# A minibinder against a bacterial tetratricopeptide repeat protein

The starting design is an 86-residue helical minibinder that lays its first helix across a bacterial tetratricopeptide repeat protein, with its third helix against a neighbouring target loop. The structures and binding outcomes here are all predictions, with no experimental measurements behind them.

Target sequence: MQQSLAIRQEIGDKSGEGTTLNNIGQIFKARGDYETALRYLQQSLAIRQEIGDVAGLCATLFNMGHIHLQNEEVQEGIAKFVETYRIAHKIGYAQVLRALEQLAKDLGQDGLNFWKQLSKQFPES

Starting binder: QSYSSSKKKDEEDQKKRLDFMLSYMLKFNSKFRKELKSLAKSGSEDDKKIIVKIVSKLAKKNGFDIDLDDKKFIVEAIKKILKRLQ

Predicted structure:
Amino acid sequence: MQQSLAIRQEIGDKSGEGTTLNNIGQIFKARGDYETALRYLQQSLAIRQEIGDVAGLCATLFNMGHIHLQNEEVQEGIAKFVETYRIAHKIGYAQVLRALEQLAKDLGQDGLNFWKQLSKQFPES
Amino acid sequence: QSYSSSKKKDEEDQKKRLDFMLSYMLKFNSKFRKELKSLAKSGSEDDKKIIVKIVSKLAKKNGFDIDLDDKKFIVEAIKKILKRLQ
């Protein structure tokens, strides 16, 4: 009983830490400090992977994609959005899929099909 | 023939990557958008040269080679993207 509660509390604490690190990264992104933003998002990503927060993982990867593109790193940004698409598609994450669809449309591309076709070109990891 | 087909595919891929990159920067980087919009609206040959230099620098950072003699193409691409993003 106590061991199960302690494990649940630790997971809850790490979930909060993952969210906080992602939000800090977004603050640095808004300031144009893309390297610092990515360092915080990498920490958030690691925590969200550790605790199995797949939805949070999608959100962090999506944010990293935008930061890379803002930092003029096109290949890295595309790779993050493709990775986001693969996970969101697999788990049926409608909110993220709509965000990816709208991003592609905003950029003059063929909606969600754009990410689907790109995902076929990238190796799976 | 094979060489000619491969070169056309590479040029098409580079134009697609350039369009994606410019579309993103014009949509999501307000400083980039304001500067390029002002230069494109000007219509002067000096401002067109500045547009080409800015785009060429961005493309080189991402491993693109752009034909620098394609000044008109680059300026028209900027205007087309800006109209689409309204």
């Amino acid at each position: 009983m106590q061991q199960s509660l302690a494990i649940r509390q630790e997971i809850g604490d790490k979930s909060g830490e993952g969210t906080t690190l992602n939000n800090i990264g977004q603050i640095f992104k808004a300031r144009g400090d893309y390297e610092t933003a990515l360092r915080y998002l990498q920490q958030s990503l690691a925590i969200r992977q550790e605790i199995g927060d797949v939805a949070g993982l999608c959100a962090t990867l999506f944010n990293m994609g935008h930061i890379h593109l803002q930092n003029e790193e096109v290949q890295e940004g595309i790779a993050k959005f493709v990775e986001t698409y693969r996970i969101a598609h697999k788990i049926g994450y409608a909110q993220v899929l709509r965000a990816l669809e709208q991003l592609a449309k905003d950029l003059g591309q063929d909606g969600l099909n754009f990410w689907k076709q790109l995902s076929k070109q990238f190796p799976e990891s | 023939q094979s060489y000619s087909s491969s070169k056309k595919k590479d040029e098409e891929d580079q134009k697609k990557r350039l369009d994606f990159m410019l579309s993103y920067m014009l949509k999501f980087n307000s400083k980039f958008r304001k500067e390029l919009k002002s230069l494109a609206k000007s219509g002067s040959e000096d401002d067109k040269k500045i547009i080409v230099k800015i785009v060429s620098k961005l493309a080189k950072k991402n491993g693109f080679d752009i034909d620098l003699d394609d000044k008109k193409f680059i300026v028209e691409a900027i205007k087309k993207i800006l109209k689409r993003l309204q």

On the binder's helix 1, F20 sits among the target's L69, V74, I78, L107, F114 and W115. A turn along, binder Y24 hydrogen-bonds to target H66, and further on binder F28 rests against target L103. From helix 3, K61 and N62 reach the target's N71 to V74 stretch.

## The periphery and the aromatic face of helix 1

The first variant combines S4→N and D65→K, at binder loop positions that have no lasting contact with the target. With these edits, the predicted affinity rises. Neither new residue engages the target, and binder M25 loses its packing against target E72, so the contacts do not explain the gain. Both edits enter the parent sequence, the best design so far, on which the next variant is built.

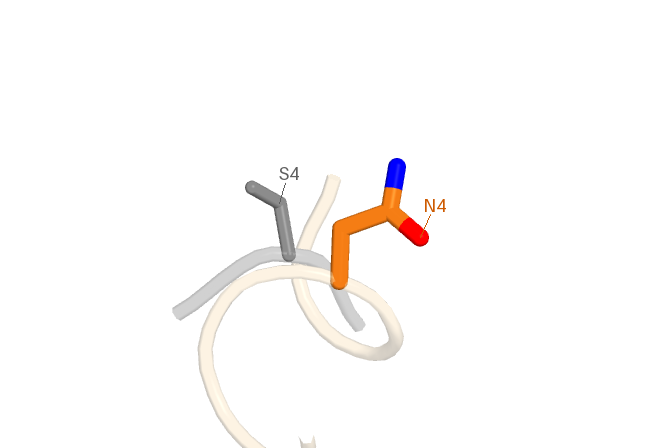
The binder's S4→N site, with the old binder laid onto the new pose, the old side chain gray and the new one orange; target residues, blue in close-ups, are too distant to appear. The close-ups each come from a single predicted structure, whose polar contacts are dashed; some don't hold up in repeat predictions, and the text doesn't count them.

Next come F28→Q and F64→I. In the parent, these binder rings lie against target L103 and V74, respectively. If this pair is tested, it should come out far behind the parent sequence. The variant cannot be placed reliably on the target. Losing aromatic packing at two sites is a plausible cause, though neither edit can be singled out.

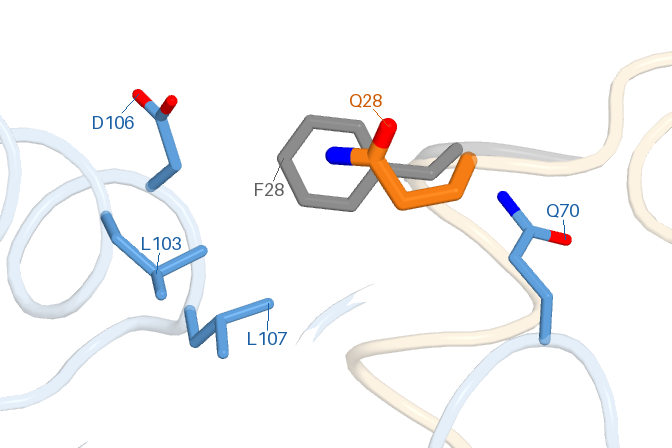
Binder F28→Q, laid onto the earlier pose, with target Q70, L103, D106 and L107.

F20→I alters the binder ring that nestles among target L69, I78, L107, F114 and W115. In the event of this edit, affinity is expected to decrease. Isoleucine retains only L107 and F114 of those partners, and several contacts elsewhere lapse. Hydrophobicity alone seems insufficient: the shorter, branched side chain probably cannot span the pocket. F20 stays.

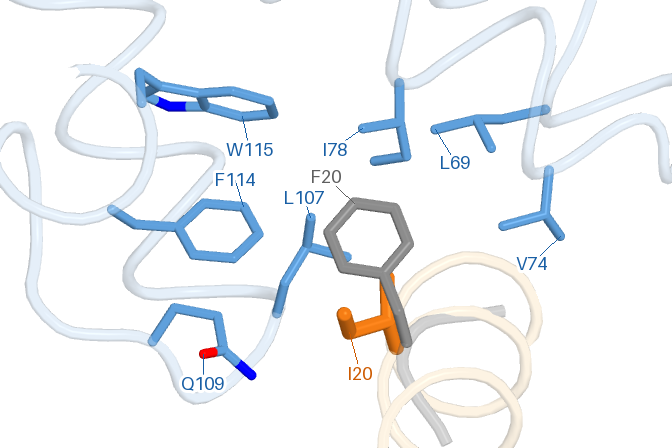
Binder F20→I among target L69, V74, I78, L107, Q109, F114 and W115.

## Around the target loop

M25→L changes a binder residue that only grazes target L69 and E72. If it is introduced, the predicted verdict for binding is improvement. Leucine brushes the same residues and target Q70, too small a difference to explain the result. Its lower flexibility may suit this edge of the helix, and it is carried forward.

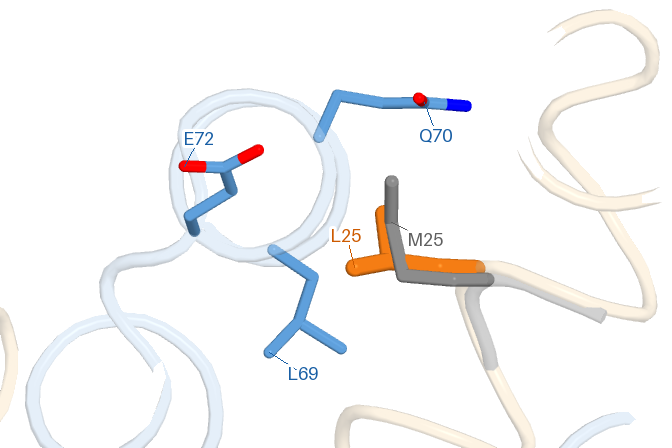
Binder M25→L beside target L69, Q70 and E72.

Another variant pairs S23→Y with N62→F. Binder S23 touches target L107, while binder N62 hydrogen-bonds to the backbone of target E72 and V74 and leans on V74. With both edits, the computed affinity falls sharply, and no dependable pose emerges. A phenylalanine side chain cannot make the amide's hydrogen bonds, which may be the trouble, although the bulky tyrosine could contribute.

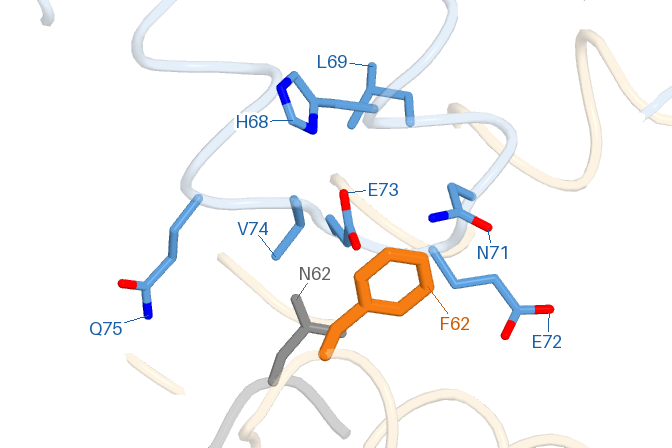
Binder N62→F, laid onto the earlier pose, with target H68, L69 and N71 through Q75.

S23→D and N62→I replace the same binder residues, the serine against target L107 and the asparagine bonded to the target backbone. Put to the test, this variant is predicted to finish far behind the parent sequence. Its position on the target is uncertain. Again a nonpolar side chain replaces the amide, suggesting that the backbone needs a polar partner, but an aspartate near target D106 could also be unfavourable.

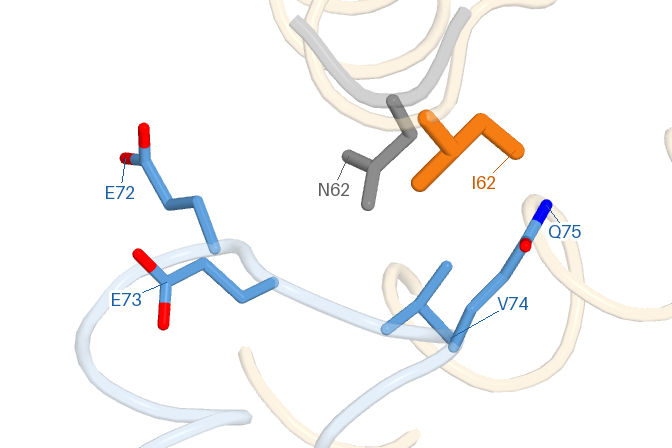
Binder N62→I, laid onto the earlier pose, with target E72, E73, V74 and Q75.

## The middle and end of helix 1

Y24→F comes with L25→R. Binder Y24 hydrogen-bonds to both the side chain and backbone of target H66 and lies against H66, L69, Q70, L103 and L107; binder L25 skims target L69, Q70 and E72. With this combination, modelled affinity decreases steeply. There is no trustworthy pose to inspect. Removing the tyrosine hydroxyl would forfeit its hydrogen bonds, but the arginine may carry its own cost.

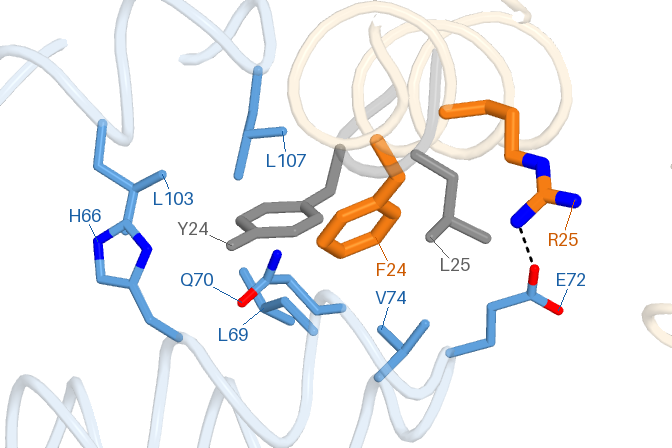
Binder Y24→F and L25→R with target H66, L69, Q70, E72, L103 and L107.

S23→R and K27→R alter binder residues resting against target L107 and D106, respectively. If they are introduced, the expected verdict is better binding. Both contacts persist, binder R27 adds a salt bridge to target D106, and binder R17 now meets target V74. Arginine's long reach and broad charged group plausibly suit this acidic rim, though the credit belongs to the pair. Both join the parent sequence.

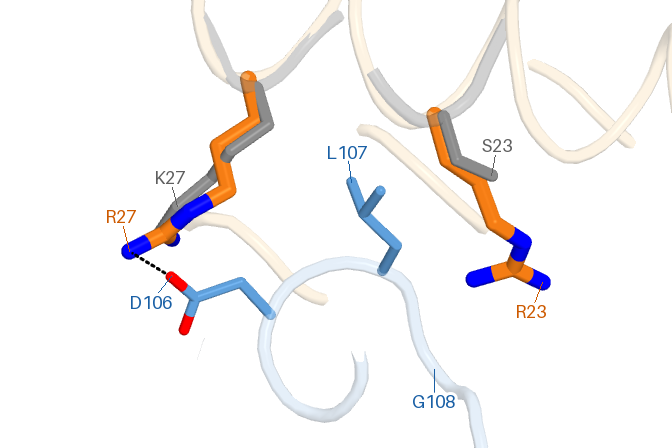
Binder S23→R and K27→R beside target D106, L107 and G108.

L25→M and N29→E restore methionine at the binder position skimming target L69, Q70 and E72, and replace a loop asparagine that hydrogen-bonds to Q70. With these edits, predicted affinity drops a long way. Binder M25 packs against target E72 and binder R23 gains a bond to the target L107 backbone, but the glutamate hardly reaches target Q70. Binder Y24 loses its bond to the target H66 backbone and its contact with L103, and binder F28 loses its backbone bond to target Q70. Methionine was already less favoured than leucine; disturbed hydrogen bonding around Q70 probably adds to the cost.

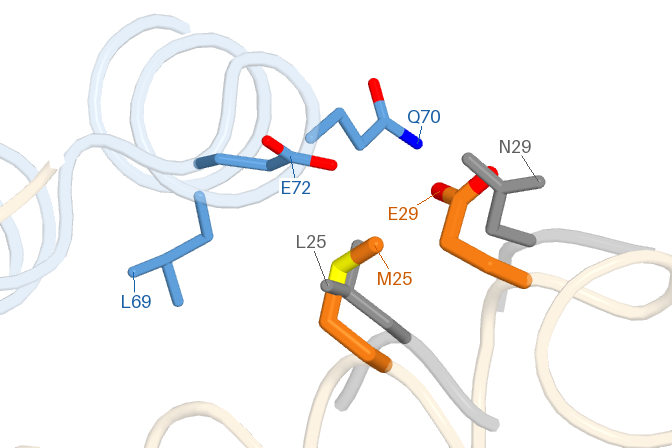
Binder L25→M and N29→E with target L69, Q70 and E72.

Y24→R with L25→M exchanges the binder tyrosine bonded to target H66, along with its lightly engaged neighbour. If tested, the variant is expected to trail the parent sequence badly. No convincing placement is found. Arginine probably fits poorly among the target leucines that surround the ring, and the return to methionine may also count against it.

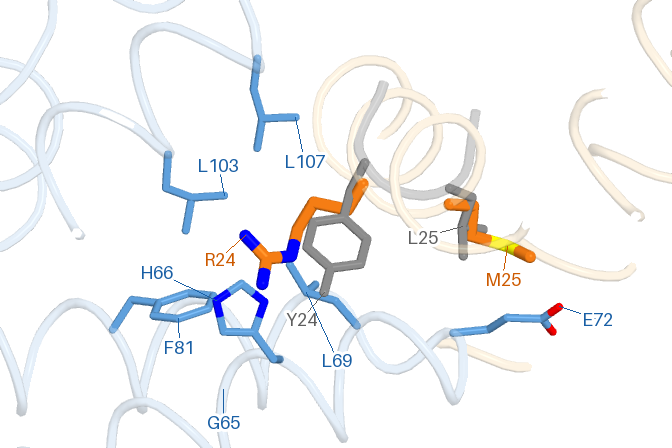
Binder Y24→R and L25→M, laid onto the earlier pose, with target residues including H66, L69, E72, L103 and L107.

Y24→K and R27→W replace that same tyrosine and the binder arginine paired with target D106. In this event, computed affinity decreases greatly, and the pose is unresolved. Lysine offers no ring for packing and tryptophan no charge for the salt bridge, so either could be responsible.

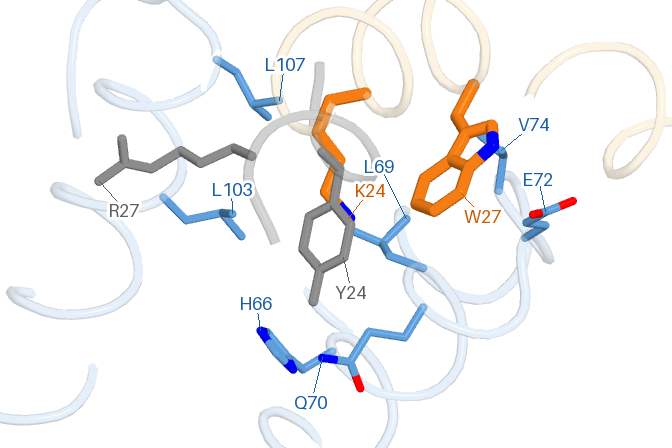
Binder Y24→K and R27→W with target H66, L69, Q70, E72, L103 and L107.

## The patch around target V74, and outlying positions

R17→L and M21→L lie earlier on helix 1, where binder R17 touches target V74 and I78, and binder M21 touches target E72 and V74. If both are introduced, the prediction is improved binding. Binder L17 now rests on target Q75, and the other leucine keeps the methionine's partners. Binder R27 loses its packing against target D106 but retains the salt bridge. Less flexible, helix-friendly side chains may cover this patch at lower cost, though their separate effects are unknown. Both are kept.

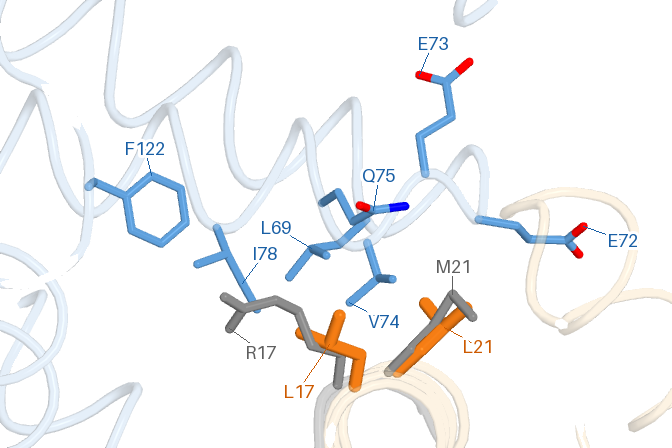
Binder R17→L and M21→L with target residues including E72, V74, Q75 and I78.

Q1→S and S5→A sit at the binder's N-terminal end, where neither original residue has a stable target partner. With these edits, predicted affinity stays about where it was. The replacements make no lasting contact either, and the parent sequence is unchanged.

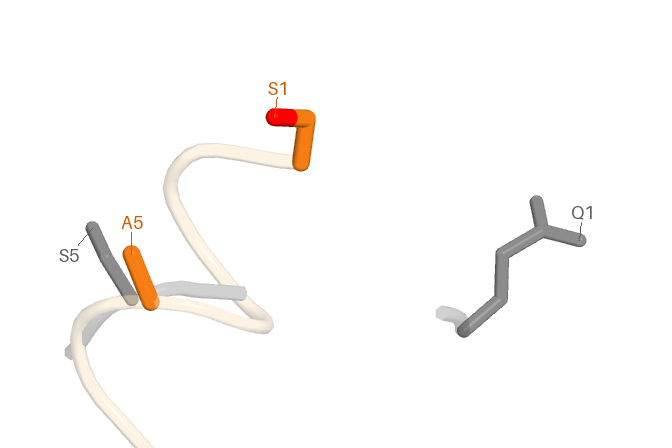
Binder Q1→S and S5→A, with the old binder laid onto the new pose and no target residue near enough to draw.

S6→A changes another binder residue off the interface, near the start of helix 1. If tested, it should come out roughly level with the parent sequence. Alanine also stays clear of the target, and its usual preference for helices brings no evident benefit. The edit is not retained.

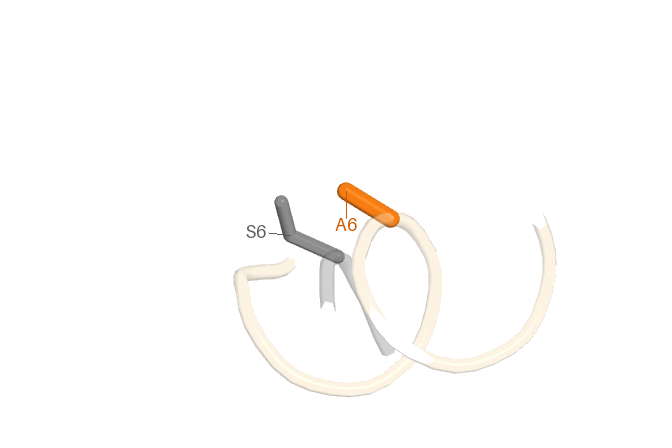
Binder S6→A, with no target residue close enough to show.

L21→F and L25→A enlarge the binder leucine against target E72 and V74 and shrink the one grazing target L69, Q70 and E72. In the event of this exchange, affinity is predicted to decrease. Binder F21 adds target L69 to its partners, while the alanine loses touch. Although binder L17, R23 and R27 gain contacts, binder F20 loses target L69, and binder Y24 and F28 lose their holds on target Q70. The larger ring may crowd its neighbours, or alanine may leave them unsupported. Both leucines stay.

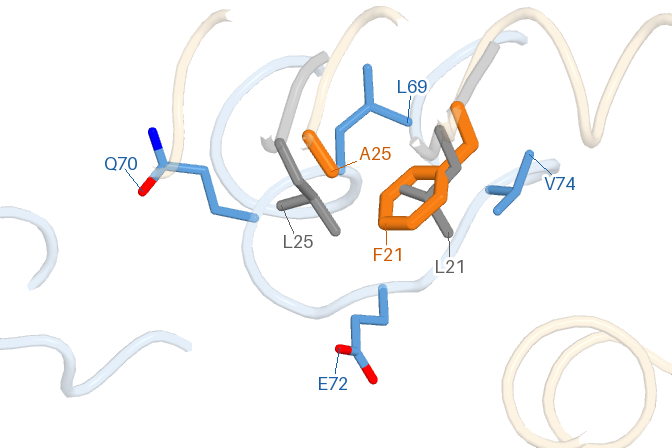
Binder L21→F and L25→A beside target L69, Q70, E72 and V74.

Q1→S is next paired with K71→E, on the binder's helix 4; neither original residue holds on to the target. If these are introduced, the computed verdict is essentially no change. Both positions remain disengaged, which probably explains why even a charge reversal matters so little. Neither edit is adopted.

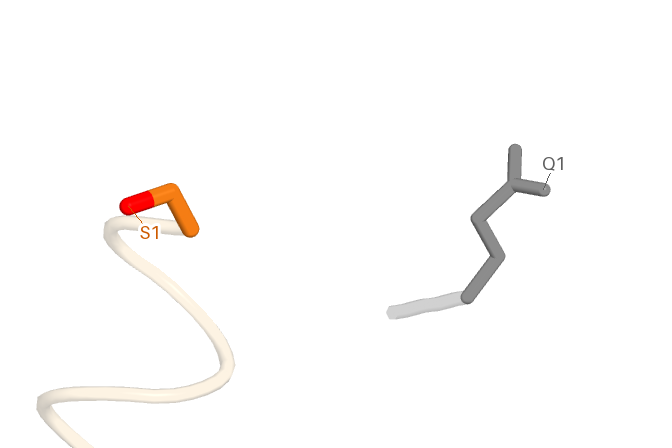
Binder Q1→S, with the old binder laid onto the new pose and no target residue in range.

I54→T puts a polar side chain on the binder's helix 3, replacing one with no persistent target contact. With this edit, modelled affinity remains much the same. Threonine likewise finds no target partner and appears to be tolerated, but the parent keeps isoleucine.

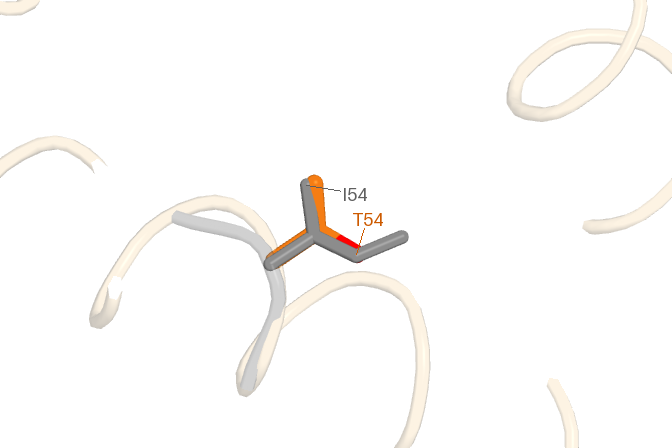
Binder I54→T, with no target residue near enough to appear.

## The interface as a whole

The best design carries S4→N, R17→L, M21→L, S23→R, M25→L, K27→R and D65→K. It is predicted to bind far better than the starting design, and its interface is modelled with confidence.

Final binder: QSYNSSKKKDEEDQKKLLDFLLRYLLRFNSKFRKELKSLAKSGSEDDKKIIVKIVSKLAKKNGFKIDLDDKKFIVEAIKKILKRLQ

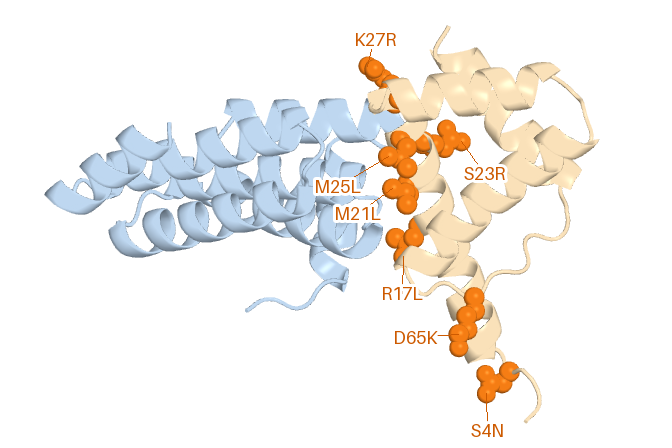
The final complex, with the target pale blue, the binder pale orange and side chains that differ from the start as orange spheres.

The predictions favour an aromatic face on the binder's helix 1: F20 in the target pocket lined by L69, I78, L107, F114 and W115, the tyrosine at 24 bonded to target H66, and the phenylalanine at 28 against target L103. Around that face they favour leucines at binder positions 17, 21 and 25, and arginines at 23 and 27 beside target L107 and D106. Polar contacts complete the site, with binder N29 bonding to target Q70, binder K61 pairing with target E72, and binder N62 holding the target backbone at E72 and V74. Nearby, binder F64 covers target V74 and Q75.

The predictions argue directly against shrinking binder F20 to isoleucine. On the evidence of paired edits, they also discourage removing the hydroxyl or adding a charge at binder position 24, making 62 nonpolar or 29 acidic, giving up the rings at 28 and 64, and combining a ring at 21 with alanine at 25. Edits away from the interface are mostly neutral, apart from the unexplained gain with S4→N and D65→K.